# Fitting a nanobody to a cystatin surface

How do you grip a surface where oily side chains lie among small polar residues and exposed backbone? Covering the oily groups is favorable, but a polar group buried along with them gives up its water and needs a new hydrogen-bond partner. This site, on a cystatin domain-containing protein from Durocryptodira, poses that problem.

The target sequence: MSSMGGWSETLDATRKVQVIADEVKPQLEEKDKKPYPVFVAIKYRSQMVAGTNYLIKVSVSNSNDECVHLKVFQSLPHEKKGPSLTSYETGKTKNDPLEPF

The starting nanobody: QVKLEESGGGLVQAGGSLRLSCAASGRTFSILHTGWFRQTPGKERELVAAINWSGSSTHYADSVKGRFTISRDNAKSTVYLQMNSLKPEDTAVYYCAAGLIDSVGPYWGPGTQVTVSS

Here is the predicted structure of the unmutated complex.
């Protein structure tokens, strides 16, 4: 049972958030069975757990407002593991709220 | 930079209560959320409770739900952990942690020892 509490407000993505998105991009492409040649993080939220959960809104088109929402887990630094794509939602737009899932 | 300082730890009888405080100073506007972790020797730190910086959203470990309450005081940039109905298994070093905008991991305080005697 995942907790929905402890999430930050929605913030503009930073370069660090883009790096996290890029690191899980191959996992998304594998699970969704399609390439994402446009992949620009625009918003995020974070949650303190035994590590950090991120929700990331990624713009995936240059020509419309199509987005995907990613849920990503980053373990604490001492575990020396890269970020892991926990789940995702497709068919989102820039205006869809970034709600926990 | 952000600085975190814990206080309020100590020795308490099982069934008793303690209140931990974590005072944040420095560039506190960069804090997104804060929380309390605890660690016993030889084990990894575990999350106990977290609260976002506005105070609108909280999260608790299952082992402490109903017994511990995290809160914050906006005026003092301080986060509290009220620990009630303490058990010997709550014995640990308790660390305050802060997640910052554009930071790789939590910033940690030095920790405060809580010892619950049976």
């Amino acid at each position: 049972m995942s907790s929905m509490g402890g999430w930050s407000e929605t913030l503009d993505a930073t370069r660090k958030v883009q790096v996290i998105a890029d690191e899980v991009k191959p996992q998304l492409e594998e699970k969704d069975k399609k390439p994402y040649p446009v992949f620009v993080a625009i918003k995020y939220r974070s949650q303190m757990v035994a590590g950090t959960n991120y929700l990331i809104k990624v713009s995936v088109s240059n020509s419309n407002d199509e987005c995907v929402h990613l849920k990503v887990f980053q373990s604490l630094p001492h575990e020396k593991k890269g970020p892991s794509l926990t789940s995702y939602e497709t068919g989102k737009t820039k205006n869809d709220p970034l709600e926990p899932f | 930079q952000v600085k975190l300082e814990e206080s309020g730890g100590g020795l308490v009888q099982a069934g008793g209560s303690l209140r931990l405080s974590c005072a944040a100073s420095g560039r506190t506007f960069s804090i997104l959320h804060t929380g309390w972790f605890r660690q016993t020797p030889g084990k990894e730190r575990e999350l106990v409770a977290a609260i976002n910086w506005s105070g609108s959203s909280t999260h608790y470990a299952d082992s402490v739900k109903g017994r511990f309450t995290i809160s914050r005081d906006n005026a003092k940039s301080t986060v509290y952990l009220q620990m009630n109905s303490l058990k010997p298994e709550d014995t640990a070093v308790y660390y305050c942690a802060a997640g910052l905008i554009d930071s790789v991991g939590p910033y940690w305080g030095p920790g405060t020892q809580v010892t619950v005697s049976s």

Residues are numbered sequentially along each chain, with no antibody numbering scheme. Every structure and every effect on binding described here is computed, not measured.

The site includes the target's N-terminal stretch, strand residues such as S46, Q47 and M48, the V49–G51 loop and L76. The nanobody meets it with framework residues and its three binding loops, CDR1, CDR2 and CDR3. Each candidate makes substitutions in the best design so far, initially the starting nanobody, and is compared with it.

## 1. What does H33L do in CDR1?

The binder's H33 hydrogen-bonds to the target's S46 and rests against Q47 and M48. With leucine there, the candidate scores below the starting design and is dropped. The model cannot place it reliably on the target. Leucine has no way to make the hydrogen bond, which may matter in this version of the interface.

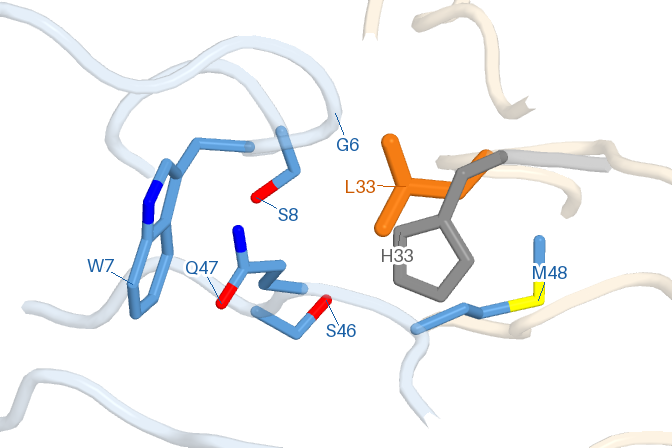
H33L near the target's S46, Q47 and M48, with the old side chain in gray, the new one in orange and target residues in blue. In every panel, a dashed line is a polar contact in that particular model; the description keeps to bonds found in a majority of the models.

## 2. How does V104I fare in CDR3?

The binder's V104 only grazes K16, on a target helix, and isoleucine adds one carbon. The substitution is predicted to impair binding, so it is set aside. No dependable complex emerges, and so faint a contact does not explain why.

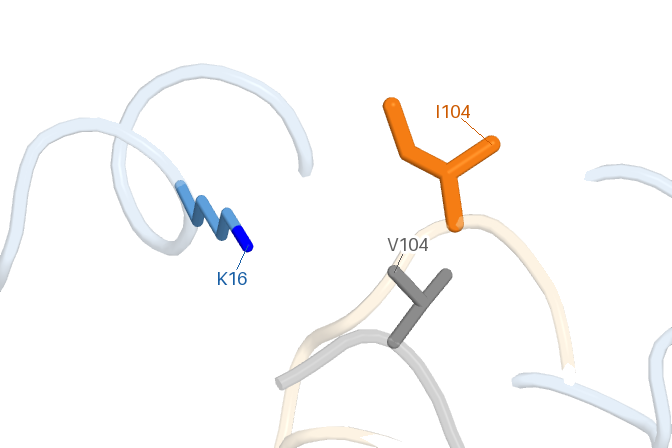
V104I beside the target's K16.

## 3. What happens with T34N/A97Y?

In CDR1, T34 lies just within reach of the target's M48, while A97 in CDR3 sits against it. This pair ranks lower than the starting design, which stays. The docking is uncertain. Tyrosine may be too bulky for alanine's space, but the two effects cannot be separated.

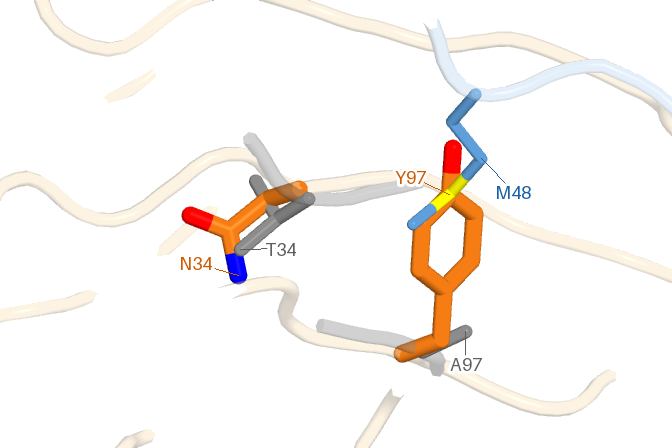
T34N/A97Y near the target's M48, with the candidate laid onto the earlier design's pose.

## 4. What about H33L/P106Y?

Leucine again replaces the histidine bonded to the target's S46, and tyrosine replaces a CDR3 proline that touches the target's L76. The candidate scores above the starting design and becomes the best design so far.

L33 lies against the target's S8, S46, Q47 and M48. Y106 keeps the L76 contact, reaches M48 and G51, and hydrogen-bonds to T52 and the G51 backbone. In CDR2, the binder's A50 now meets M48, and its N52 and S54 add contacts with the target's E9, although A97 loses M48.

Tyrosine plausibly suits this spot because its ring covers oily surface while its hydroxyl finds polar partners. Since H33L alone ranked lower, P106Y is the likelier source of the gain, though it is never tested alone.

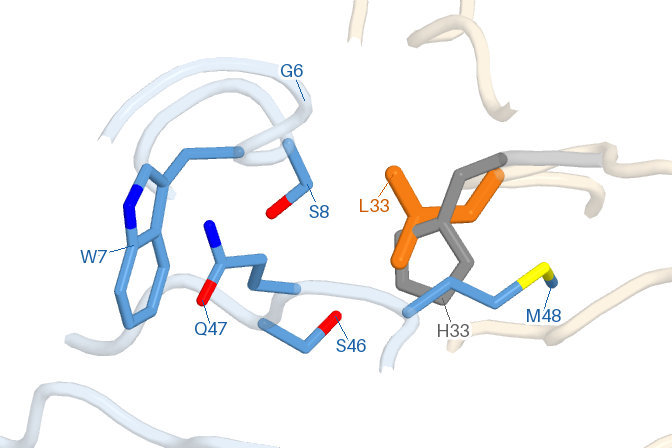
H33L among the target's S8, S46, Q47 and M48.

## 5. Where does G99F/V104I lead?

Both positions are in CDR3. G99 hardly reaches the target's M48, and V104 now leans on K16. By the model, this candidate is less likely to bind, and neither substitution is kept. F99 touches the target's S46, T52 and Y54, while I104 stays on K16. The added contacts evidently do not outweigh some other cost.

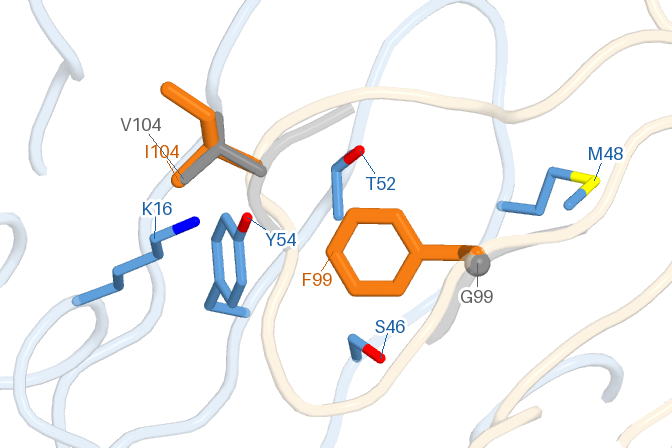
G99F/V104I with the target's K16, S46, M48, T52 and Y54.

## 6. What does G99F do alone?

Now only the glycine at the edge of the target's M48 changes. The candidate ranks lower and is discarded. The ring settles against the target's T52 and Y54, while the binder's N52 loses its contact with E9. Glycine takes little room and permits unusual backbone angles, so phenylalanine may crowd or strain CDR3.

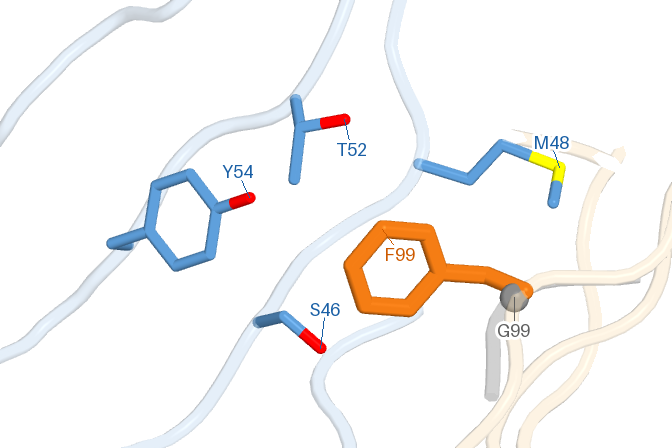
G99F near the target's S46, M48, T52 and Y54.

## 7. How does the interface respond to D102E/Y106F?

This pair lengthens an acidic CDR3 residue that just brushes the target's K16, and removes the hydroxyl from the tyrosine bonded to G51 and T52. It scores far below the best design so far and is dropped. The model finds no convincing placement. Losing tyrosine's hydrogen bonds is a reasonable suspect, but D102E could contribute too.

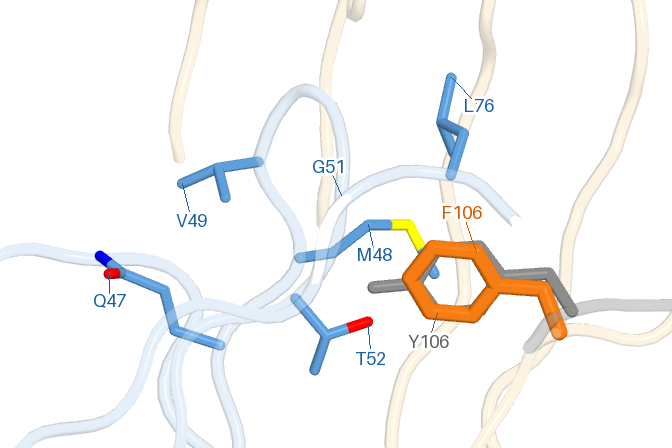
Y106F near the target's M48, G51, T52 and L76.

## 8. What comes of T34M?

The binder's T34, marginally in contact with the target's M48, gives way to a longer, flexible, nonpolar side chain. T34M is predicted to improve binding and is carried forward with H33L/P106Y.

M34 itself still scarcely touches M48. The binder's A97 regains its contact with M48, while its N52 loses contact with the target's E9. Methionine may act indirectly, by adjusting the nanobody's own packing, but the contacts leave the cause open.

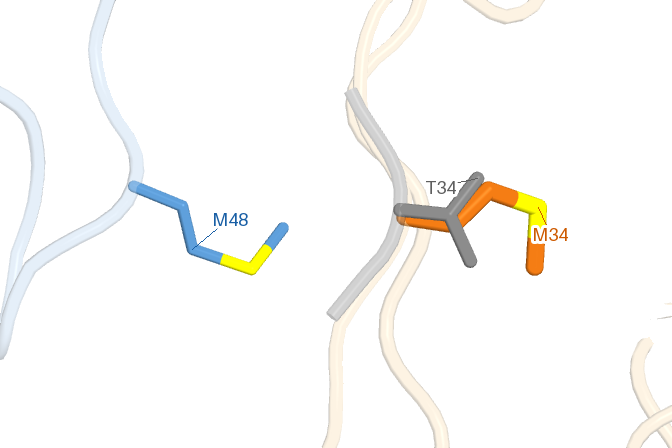
T34M beside the target's M48.

## 9. How does H59L play out in CDR2?

The binder's H59 hydrogen-bonds to the backbone of the target's G5 and M48, and lies against G5 and Q47. The leucine candidate ranks higher, making H33L/T34M/H59L/P106Y the best design so far.

L59 keeps the G5 and Q47 contacts without the hydrogen bonds, and the binder's framework residue K65 now touches the target's M1. Perhaps histidine's bonds hardly repaid the cost of shedding water, a cost that leucine avoids.

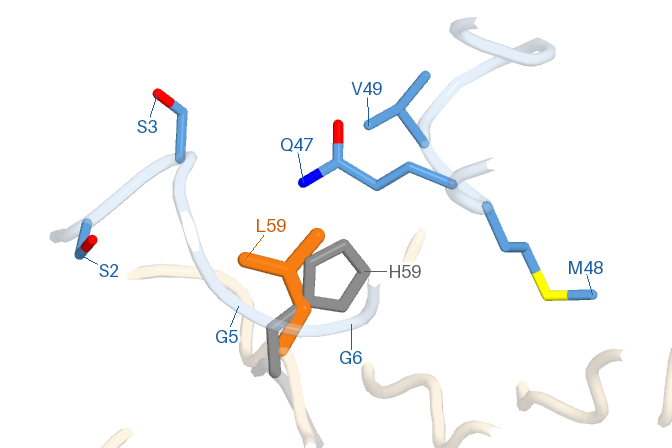
H59L near the target's G5, Q47 and M48.

## 10. What does G99F do alongside M34 and L59?

G99 still makes only glancing contact with the target's M48. With phenylalanine in its place, the model finds the candidate far less likely to bind, so glycine stays. This time there is no trustworthy pose, which fits the idea that the loop needs a small or flexible residue here.

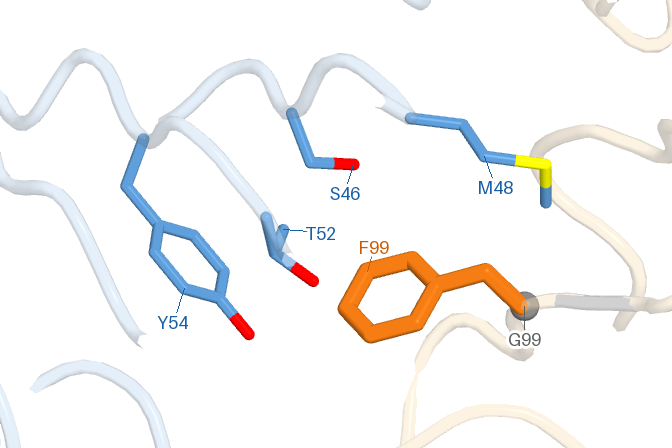
G99F near the target's M48, T52 and Y54, with the candidate laid onto the earlier design's pose.

## 11. What does V104I do in this background?

The binder's V104 rests on the target's K16. The isoleucine candidate scores about level with the best design so far and is not adopted. I104 makes the same contact, while the binder's K65 leaves M1. Either side chain can presumably lie along lysine's hydrocarbon stem. Compare candidate 2: a substitution's effect can depend on the rest of the design.

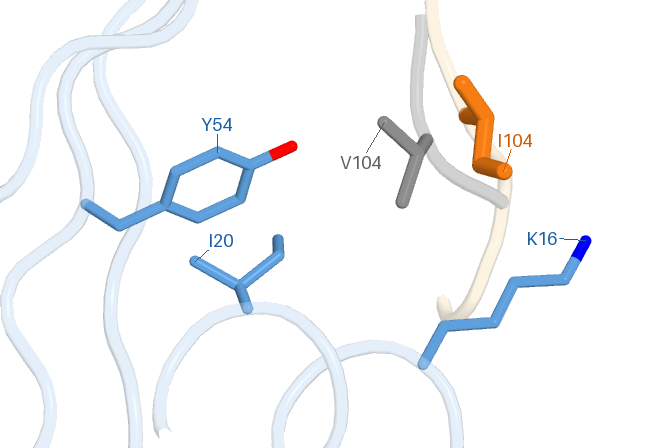
V104I with the target's K16, I20 and Y54.

## 12. What effect does S103E have?

In CDR3, S103 sits at the fringe of the target's positively charged K16, and glutamate brings a negative charge. Predicted binding is essentially unchanged, and serine stays. E103 also only skims K16, with no salt bridge in the model. Opposite charges probably gain little when they meet so loosely.

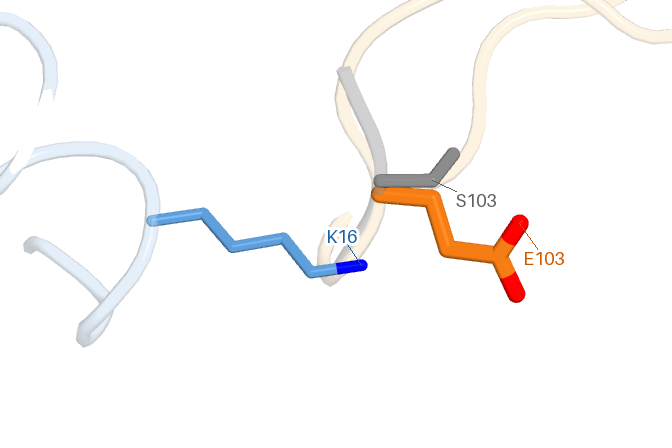
S103E beside the target's K16.

## 13. How does Y106T compare?

The binder's Y106 spans the target's M48, G51 and L76 and hydrogen-bonds to G51 and T52. Threonine offers a hydroxyl on a much shorter side chain. The candidate ranks far lower and is dropped. It has no reliable pose, probably because threonine can neither cover the same surface nor carry its hydroxyl as far.

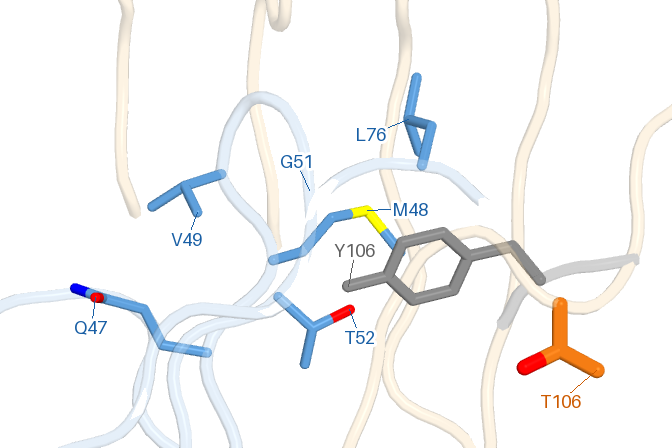
Y106T near the target's M48, G51, T52 and L76, with the candidate laid onto the earlier design's pose.

## 14. What follows from L59Q?

A polar amide replaces the leucine lying on the target's G5 and Q47. L59Q is predicted to impair binding, so leucine remains.

Q59 touches the target's M1 and G5 and hydrogen-bonds to the S2 backbone, but leaves Q47. The binder's N52 regains E9, while K65 loses M1 and A97 loses M48. As with histidine, hydrogen bonding here seems worth less than a nonpolar fit.

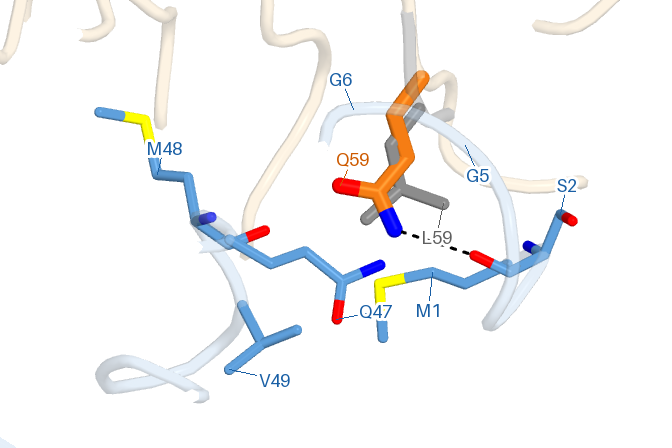
L59Q near the target's M1, S2, G5 and Q47.

## 15. How does G99F/V104I behave alongside M34 and L59?

The pair again replaces the glycine skirting the target's M48 and the valine on K16. It scores far below the best design so far and is not kept. The model cannot settle on a complex. In this background V104I alone was neutral and G99F alone ranked far lower, which points to phenylalanine.

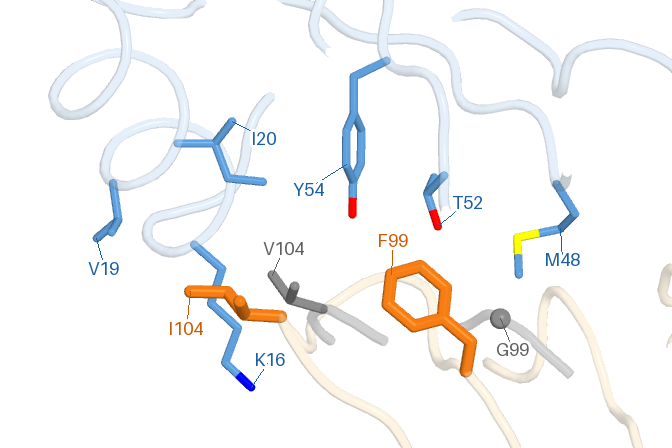
G99F/V104I with the target's K16, M48, T52 and Y54.

## 16. What about Y106E?

Glutamate replaces the tyrosine that covers the target's M48 and L76 and bonds to G51 and T52. This candidate is far less likely to bind, by the model, and tyrosine stays. No credible placement is found. Glutamate would bring a charge into oily surroundings, and it normally cannot donate a hydrogen bond as tyrosine does.

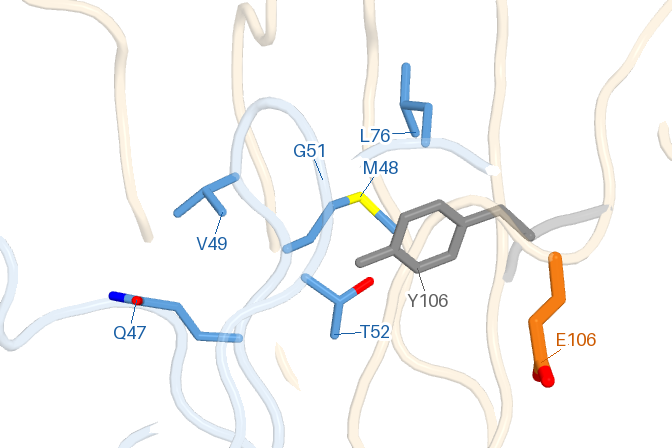
Y106E near the target's M48, G51, T52 and L76, with the candidate laid onto the earlier design's pose.

## 17. What does Y106F do alone?

Phenylalanine retains the ring that lies on the target's M48, G51 and L76, and lacks only the hydroxyl. The candidate ranks far lower and is set aside.

The pose shifts, leaving F106 against the target's L76 and P77, while the binder's K65 loses M1 and V104 loses K16. The hydroxyl's bonds to G51 and T52 therefore appear to hold the ring, and perhaps the whole nanobody, in position.

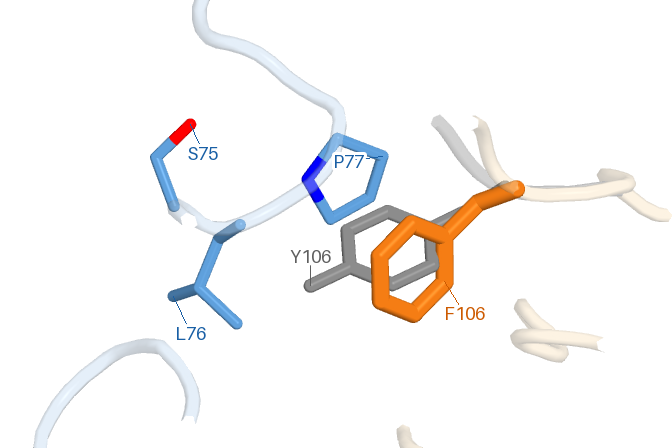
Y106F near the target's S75, L76 and P77, with the earlier binder laid onto the candidate's pose.

## 18. How does L59H/V104I fare?

Histidine returns in place of the leucine on the target's G5 and Q47, and isoleucine replaces the valine on K16. The pair scores below the best design so far, which stands.

H59 touches only G5, without its earlier hydrogen bonds. I104 stays on K16, and the binder's K65 loses M1. Because V104I alone was neutral, histidine is the likelier cause.

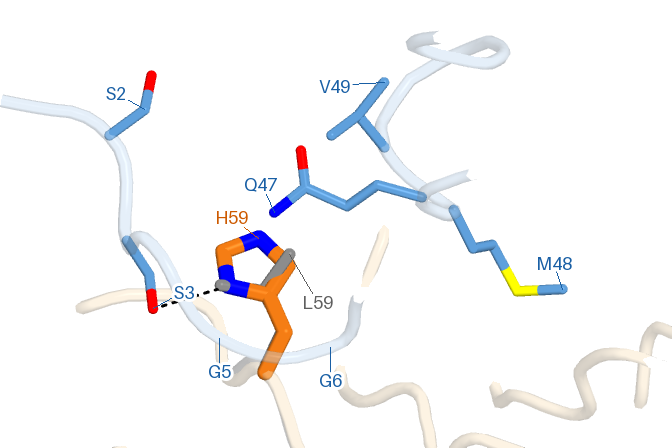
L59H near the target's G5, Q47 and M48.

## What this target asks of a binder

The best design overall is H33L/T34M/H59L/P106Y. It ranks far higher than the starting nanobody, although the model is only moderately confident of its interface.

The final sequence: QVKLEESGGGLVQAGGSLRLSCAASGRTFSILLMGWFRQTPGKERELVAAINWSGSSTLYADSVKGRFTISRDNAKSTVYLQMNSLKPEDTAVYYCAAGLIDSVGYYWGPGTQVTVSS

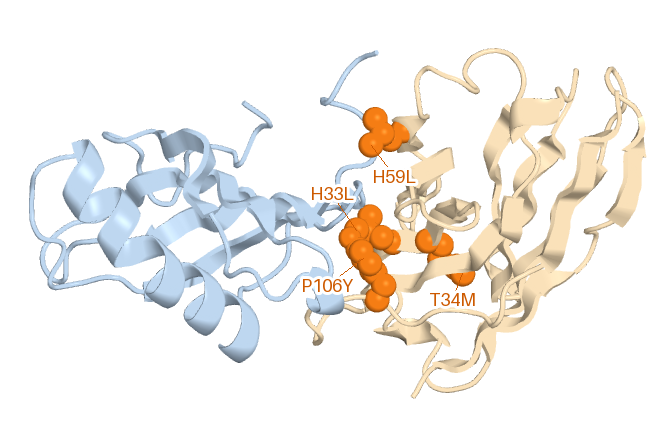
The whole final complex, with the target in pale blue, the binder in pale orange and side chains that differ from the start as orange spheres.

The predictions favor a nonpolar cradle for the target's M48, built from the binder's L33, F37, L47, A50, A97 and Y106, with F37 and L47 also covering V49. The binder's L32 and I101 cover the target's L11. In CDR2, N52, S57 and T58 hydrogen-bond to the target's backbone at G6 and W7, and S54 bonds to E9. Most of these positions were never varied, so their roles rest on the modelled structure.

The clearest preference is for tyrosine at binder position 106, apparently for both its ring and a hydroxyl that reaches the target's G51 and T52. The model also favors leucine over histidine or glutamine at 59, and methionine over threonine at 34. Leucine at 33 is supported only in the company of Y106, and small changes at 103 and 104 bring no predicted gain.

The predictions argue against phenylalanine in place of G99, against the T34N/A97Y pair, and against phenylalanine, threonine or glutamate at 106. They favor covering this target's oily patches while keeping a few well-placed hydrogen bonds, and give no reason to add bulk or polar groups simply to make more contacts.